The site on this bacterial peptidyl-prolyl cis-trans isomerase posed a mixed chemical problem: a pocket of aromatic and aliphatic side chains, bordered by charged residues and glycine-rich loops. A nanobody had to cover the greasy part while accommodating the polar groups around it. All structures and outcomes here were computational estimates, and none was measured.

Target: MLKTITAAAVLLFASQAVAADLKIEDLEVGTGATATPGSTVTVDYTGWLEDGTKFDSSLDRNDPFTFQLGAGRVIKGWDQGIEGMKEGGVRKLTIPPEMAYGNRAVGGGLIPANSTLIFEVELHDVDK

Starting nanobody, numbered sequentially rather than by an antibody scheme: QVQLVEYGGGSVQAGGYLRLSCVASGSTSVLFWVGWYRQAPGKERELVASIYRGGITEYADSVKGRFTISRDNAKNTVYLQMNSLKPEDTAVYYCAALRGPLETSYYWGQGTQVTVSS

Here is the predicted structure of the unmutated complex.
């Protein structure tokens, strides 16, 4: 008899260490340049509410999003959650309200007040 | 660089109407959010209407039922139709935009004056 299951042990919780509230999961680890504060990065992303409602995606428009990392040009969960990604990588970010929009609703309720946001972010390019 | 330019301001009598336009350039995609703010002399700037890329709109209570925001994506233009204007609607009207939901800094236009006489 052979039961081999298992095991894995739990590497599933590797993302627990970044901040008490921000959850970062590497779905794929990239091999190219590393995104650091001050870099200009280009990503594709999709964003959802916790209930699975999609509220935005760059993929739906074929329009990758470019911004300067660490410059406060995006919500805090993105500036912190994308740092350290390598080109070609994909991360899932679970962002608590205080690192997103806090107690403000956005879009007439498209993103309710106090929403936790879930993103998948694919990093295409880092330009230092 | 997204640039926004407002058009359509002017002077009208109370009860009249105006249509403001906010023309966006420097972006190849539809802006995630566009809002009209106004600032009367001595007052803080306030949001009066906004529209999301998906079509959801918001209005301040003071303009609800009188103002309508809409957009024409082919022209990269957002409109504010202002009906039943009142003297208290007198202000400089500014267009603001976010390219995506994650951005924390607005792009702003230079503003257009609306004056409503009694």

The first variant, S29W+L102F+E103W, put aromatic rings at three binder positions. S29 in CDR1 had hydrogen-bonded to target D63. In CDR3, L102 had sat in the pocket among target Y45, V74, I75, W78 and F119, with E103 against target F65. The variant ranked lower than its parent, the starting design, and could not be placed reliably. Crowding was plausible, though no single substitution could be blamed.

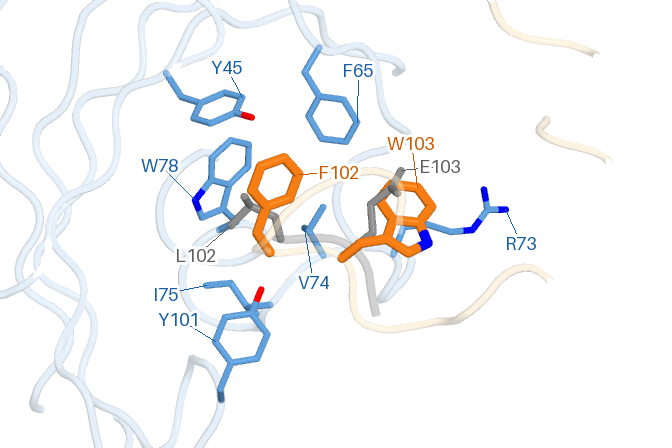
L102F and E103W beside target Y45, F65, I75 and W78, with old side chains gray, new ones orange and target residues blue. In every panel, a dashed line is a polar contact in that particular model; only those that persist from model to model count as bonds in the text.

E103Q alone neutralized the glutamate lying against target F65. It ranked lower, with no dependable binding geometry. Glutamine is nearly the same size, so the charge may have mattered, although E103 had shown no salt bridge to the target.

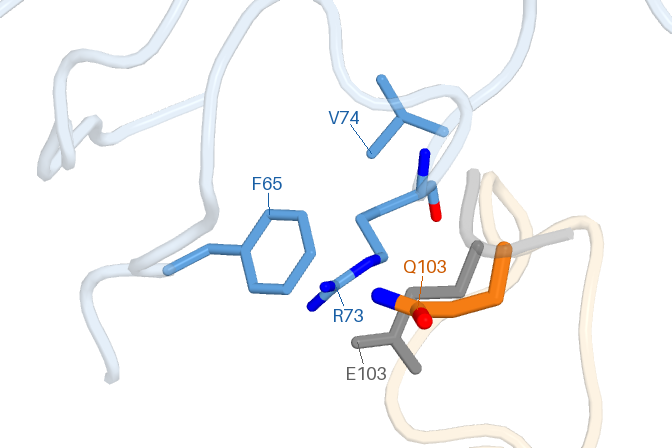
E103Q with target F65, R73 and V74.

In CDR1, T28E replaced a threonine that only grazed target D63. The ranking was essentially unchanged, and the parent stayed. The glutamate found no lasting partner, as might be expected at the edge of an interface.

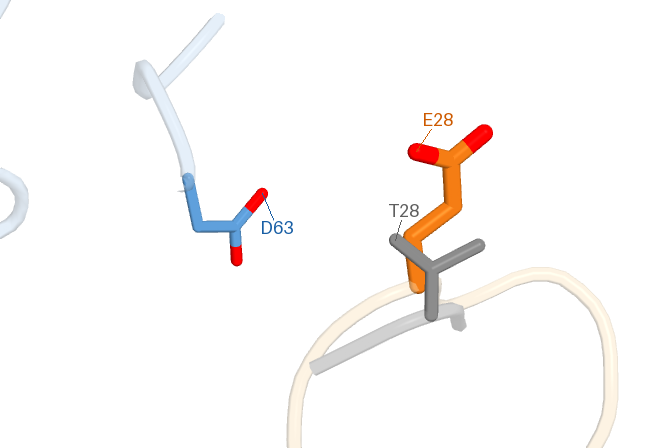
T28E near target D63.

Y52I+E103D+T104P altered CDR2 and CDR3 together. Binder Y52 had hydrogen-bonded to the backbone of target G107, E103 had touched target F65, and T104 had bonded to the target backbone at G72 and R73. The variant ranked about level and was not kept. The nanobody shifted: I52 lost contact, P104 lay against target R73 and V74, and the backbones of D103 and P104 bonded to target Y101 and R104, respectively. Binder W33 and Y106 picked up target G107, perhaps offsetting the losses.

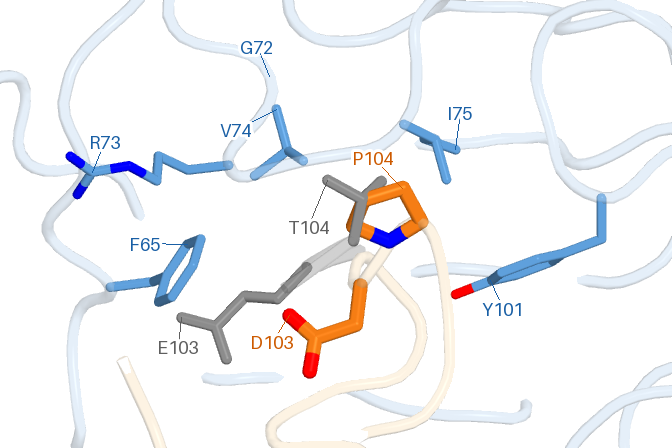
T104P and E103D with target F65, G72, R73, V74 and Y101.

F32N exchanged the CDR1 ring resting on target D56 for a small amide. This ranked lower, and the nanobody's placement became uncertain. The ring's bulk may have supported either the contact or the shape of the loop.

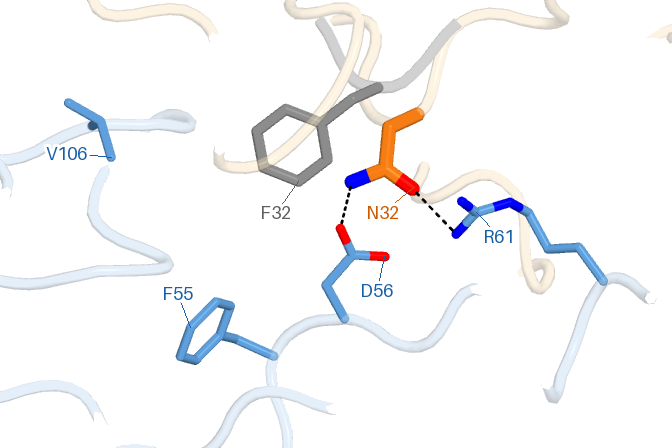
F32N with target F55, D56, R61 and V106.

T104I removed the hydroxyl that bonded to the backbone of target G72, keeping a branched side chain next to target V74. It ranked higher and became the parent. Isoleucine packed against target G72, V74 and I75 and preserved the main-chain bond to R73. Elsewhere, binder Y107 engaged target R73, and binder R99 reached the backbone of target T66. These gains apparently outweighed the lost hydrogen bond in this setting.

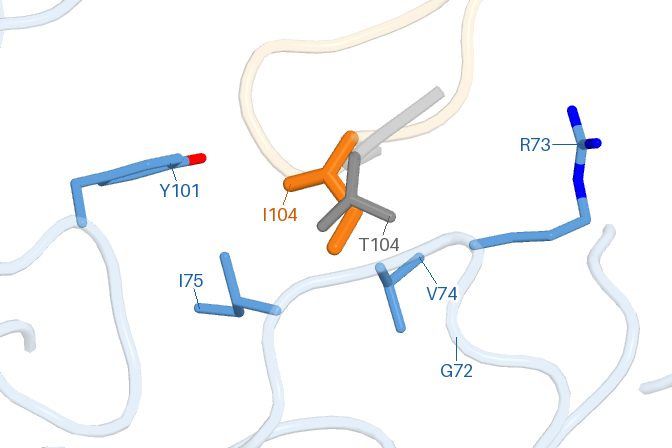
T104I with target G72, R73, V74 and I75.

Next, L102M changed the pocket residue, which now touched target Y45, I75, W78 and F119. The variant ranked far higher and was carried forward. Methionine kept the backbone bond to target I75 and reached F65 and V74, while giving up F119 and a bond to target Y101. Binder S105 also gained a backbone bond to target R73. A flexible, unbranched chain probably fitted the aromatic walls more comfortably than a forked one.

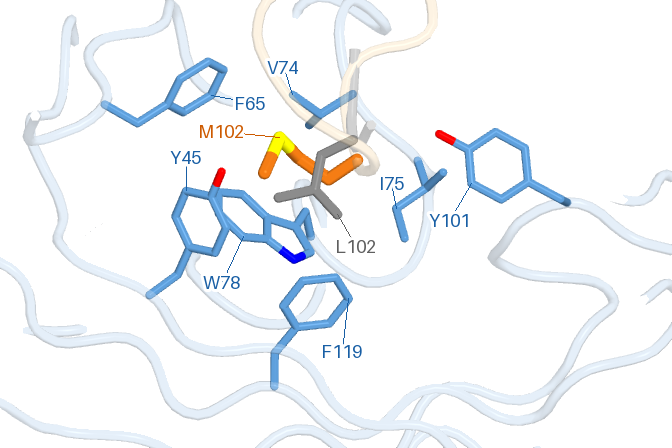
L102M among target Y45, F65, V74, I75, W78 and F119.

R99Q+I104P+S105A changed both flanks of that methionine. Binder R99 had contacted target F65 and T66, while I104 and S105 both made main-chain bonds to target R73. The combination ranked lower. Q99 only brushed F65, A105 lost contact, and P104 kept much of the packing but bonded to target R104 in place of R73. Proline has no amide hydrogen to donate, so disrupted backbone pairing was one likely contributor.

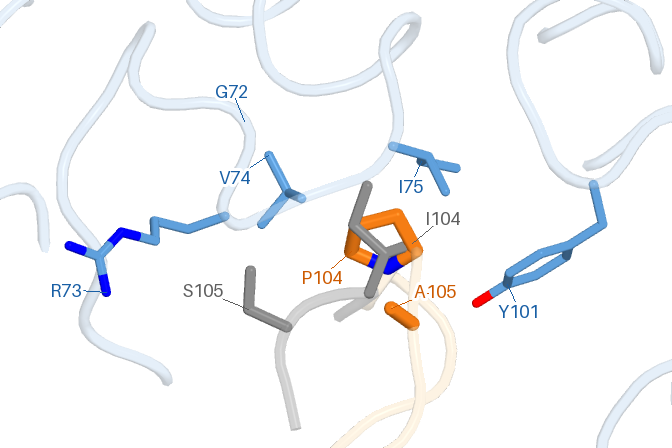
I104P and S105A with target G72, R73, V74 and I75.

V30R+I104T put arginine at a CDR1 position with no regular target contact, and restored threonine where isoleucine had packed along target G72 to I75. It ranked below the parent. R30 found no partner, and although T104 bonded to the target backbone at G72 and R73, binder S105 let go of R73. That loss may have offset what the hydroxyl offered.

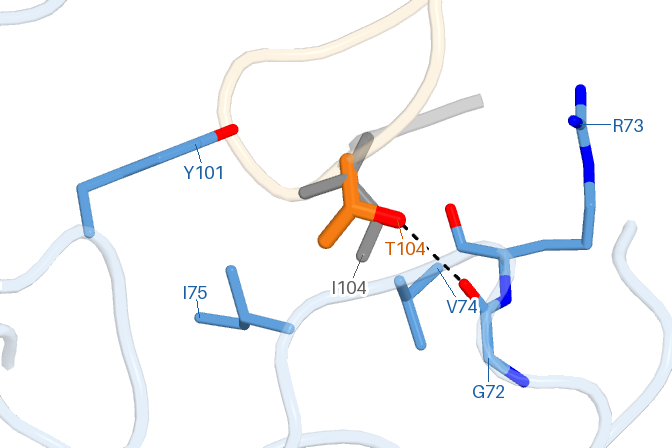
I104T with target G72, R73, V74 and I75.

In I56M+R99M+M102I, the outgoing residues were I56 in CDR2, which skimmed target G107 and G108, R99 on target F65 and T66, and the pocket methionine. This variant ranked far lower. M56 packed against target G108, but M99 made no stable contact, and I102 lost target Y45 and V74 while gaining F119. Branching close to the backbone may have suited the pocket poorly, though the loss of R99 could also have contributed.

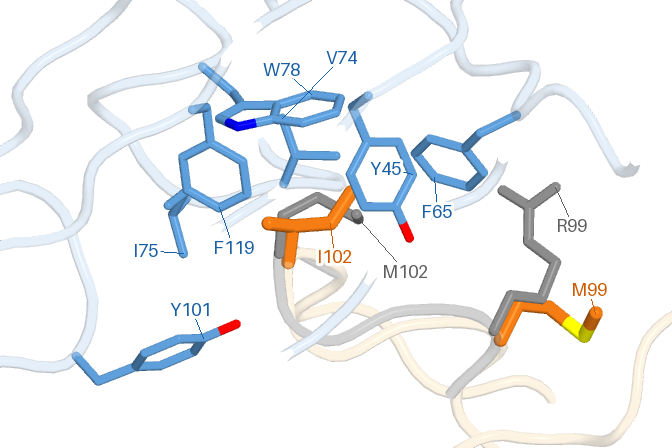
M102I and R99M with target Y45, F65, I75, W78 and F119.

G100V+Y106H replaced a CDR3 glycine that just reached target Y45 and a tyrosine with no consistent target contact. The pair ranked higher and became the new parent. V100 packed against target Y45 and F65, and M102 traded F65 for F119, while H106 remained unengaged. Extra hydrophobic cover from valine seemed the likelier cause, but the substitutions were never tested apart.

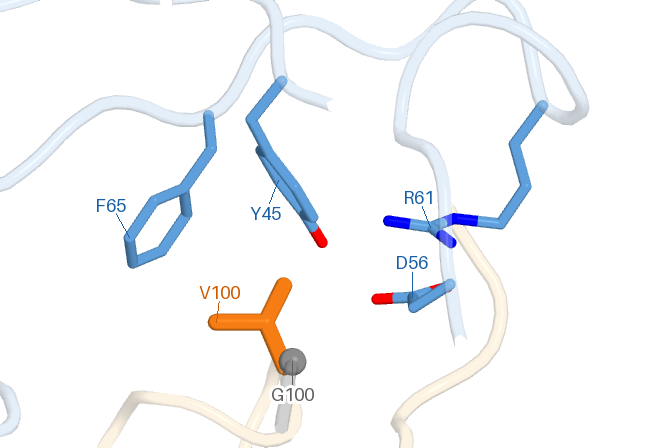
G100V with target Y45, D56, R61 and F65.

I104D brought a carboxylate to the position lying along target G72, R73 and V74. A lower ranking followed. Aspartate held the main-chain bond to R73 but packed only against V74 and formed no salt bridge. It probably paid for partial loss of water without a compensating ion pair.

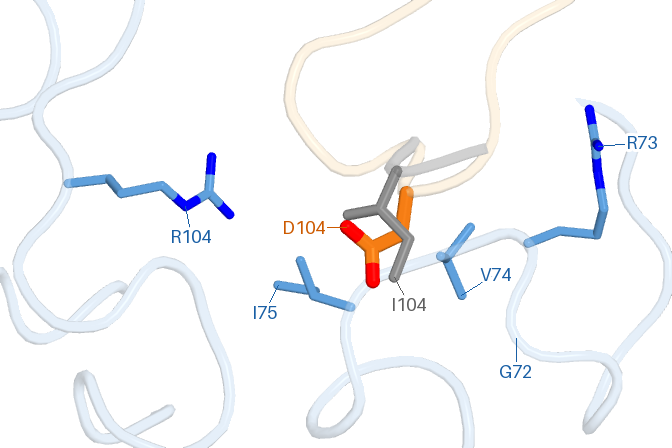
I104D with target G72, R73, V74, I75 and R104.

S29R+M102K+I104E placed charges where serine had bonded to target D63, methionine had filled the pocket and isoleucine had covered target G72 to V74. It ranked far lower, and no trustworthy complex emerged. Burying lysine among hydrophobic side chains was the obvious suspect, although the other two substitutions could have shared the cost.

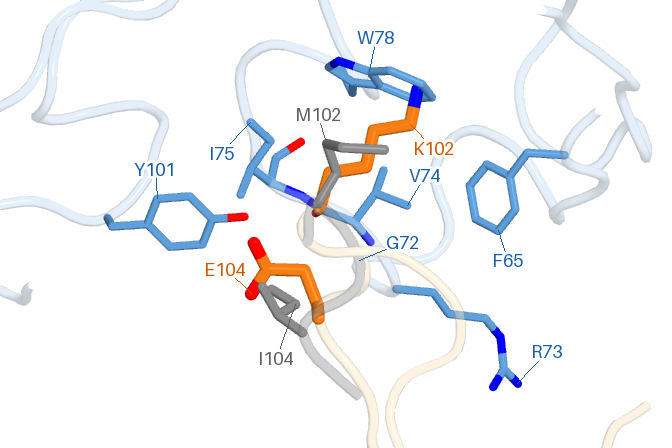
M102K and I104E, overlaid on the parent's pose, with target F65, R73, V74, I75 and W78.

S105E changed a serine that leaned on target R73. The ranking hardly moved, and serine was retained. Glutamate did form a salt bridge with R73, but such pairs at a surface often gain little over their interactions with water, which may have been the case here.

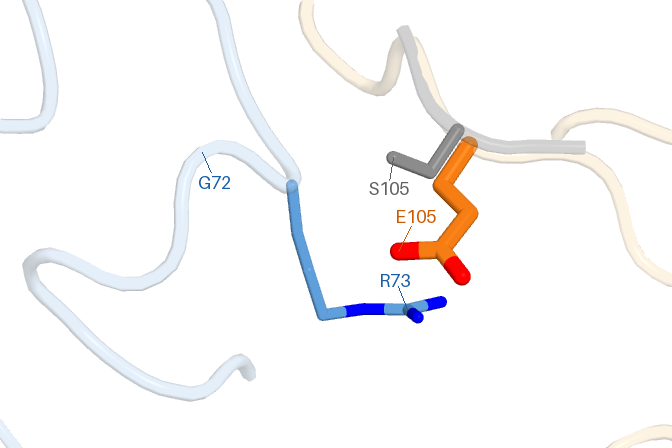
S105E with target G72 and R73.

V30R+W33G+I104T combined an earlier pair with removal of a CDR1 tryptophan. Neither V30 nor W33 had steadily touched the target, while I104 lay along target G72 to V74. The variant ranked higher and replaced the parent. R30 now formed a salt bridge with target D63, which binder S29 released, and bonded to the backbone of target R61. T104 bonded to the target backbone at G72 and R73, and binder F32 and I56 reached target L110. Removing the tryptophan may have let CDR1 rearrange. However, the parent had also acquired G100V+Y106H since V30R+I104T was first tried, so W33G could not take sole credit.

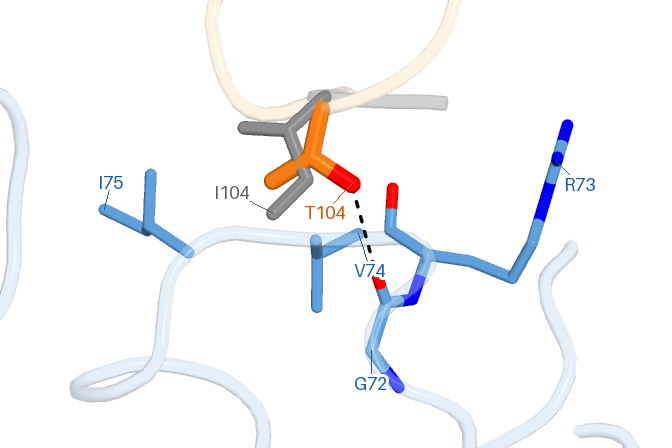
I104T alongside target G72, R73, V74 and I75.

V100L+M102I+S105G altered the valine on target Y45 and F65, the pocket methionine, and a serine that by now had no persistent contact. It ranked far lower. L100 lost target Y45, and I102 stopped packing against target I75 despite keeping its backbone bonds. Both variants containing M102I thus fell steeply, suggesting that shape mattered as well as hydrophobicity, though neither isolated it.

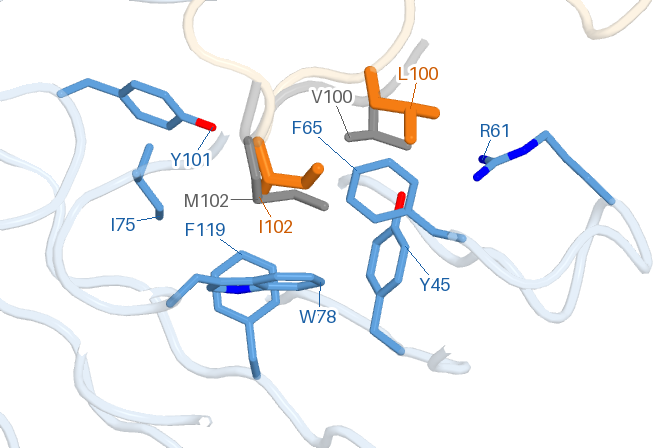
M102I and V100L with target Y45, F65, I75, W78 and F119.

The best design overall was V30R+W33G+G100V+L102M+Y106H, with position 104 back at its original threonine. It ranked far higher than the start, and its interface was predicted with confidence.

Final nanobody: QVQLVEYGGGSVQAGGYLRLSCVASGSTSRLFGVGWYRQAPGKERELVASIYRGGITEYADSVKGRFTISRDNAKNTVYLQMNSLKPEDTAVYYCAALRVPMETSHYWGQGTQVTVSS

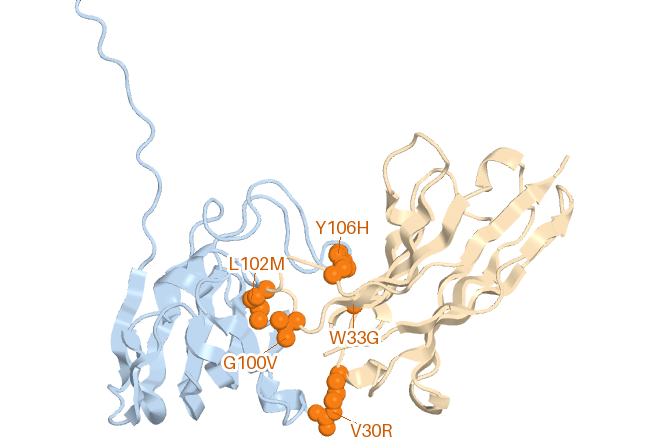
The whole final complex, with the target pale blue, the binder pale orange and side chains that differ from the start as orange spheres.

The predictions favored a CDR3 that put a flexible hydrophobic side chain among target Y45, I75, W78 and F119, and methionine at binder position 102 was the clearest single gain. Beside it, a compact valine at 100 covered target Y45 and F65, P101 lay on target F55 and D56, and glutamate was preferred to glutamine at 103. Main-chain bonds to target R73 and I75 held the loop, with binder R99 and Y107 supporting its flanks. Position 104 suited a beta-branched residue, isoleucine or threonine depending on the surrounding sequence.

At the rim, the favored binder kept an aromatic F32, paired R53 with target D56, and covered the target's G107 to L110 loop with CDR2. Its R30 reached target D63 only in a background that included G33. The changes to avoid, judged mostly from combined substitutions, were a charge, a ring or beta-branching at 102, an acid at 104, and loss of backbone pairing with target R73.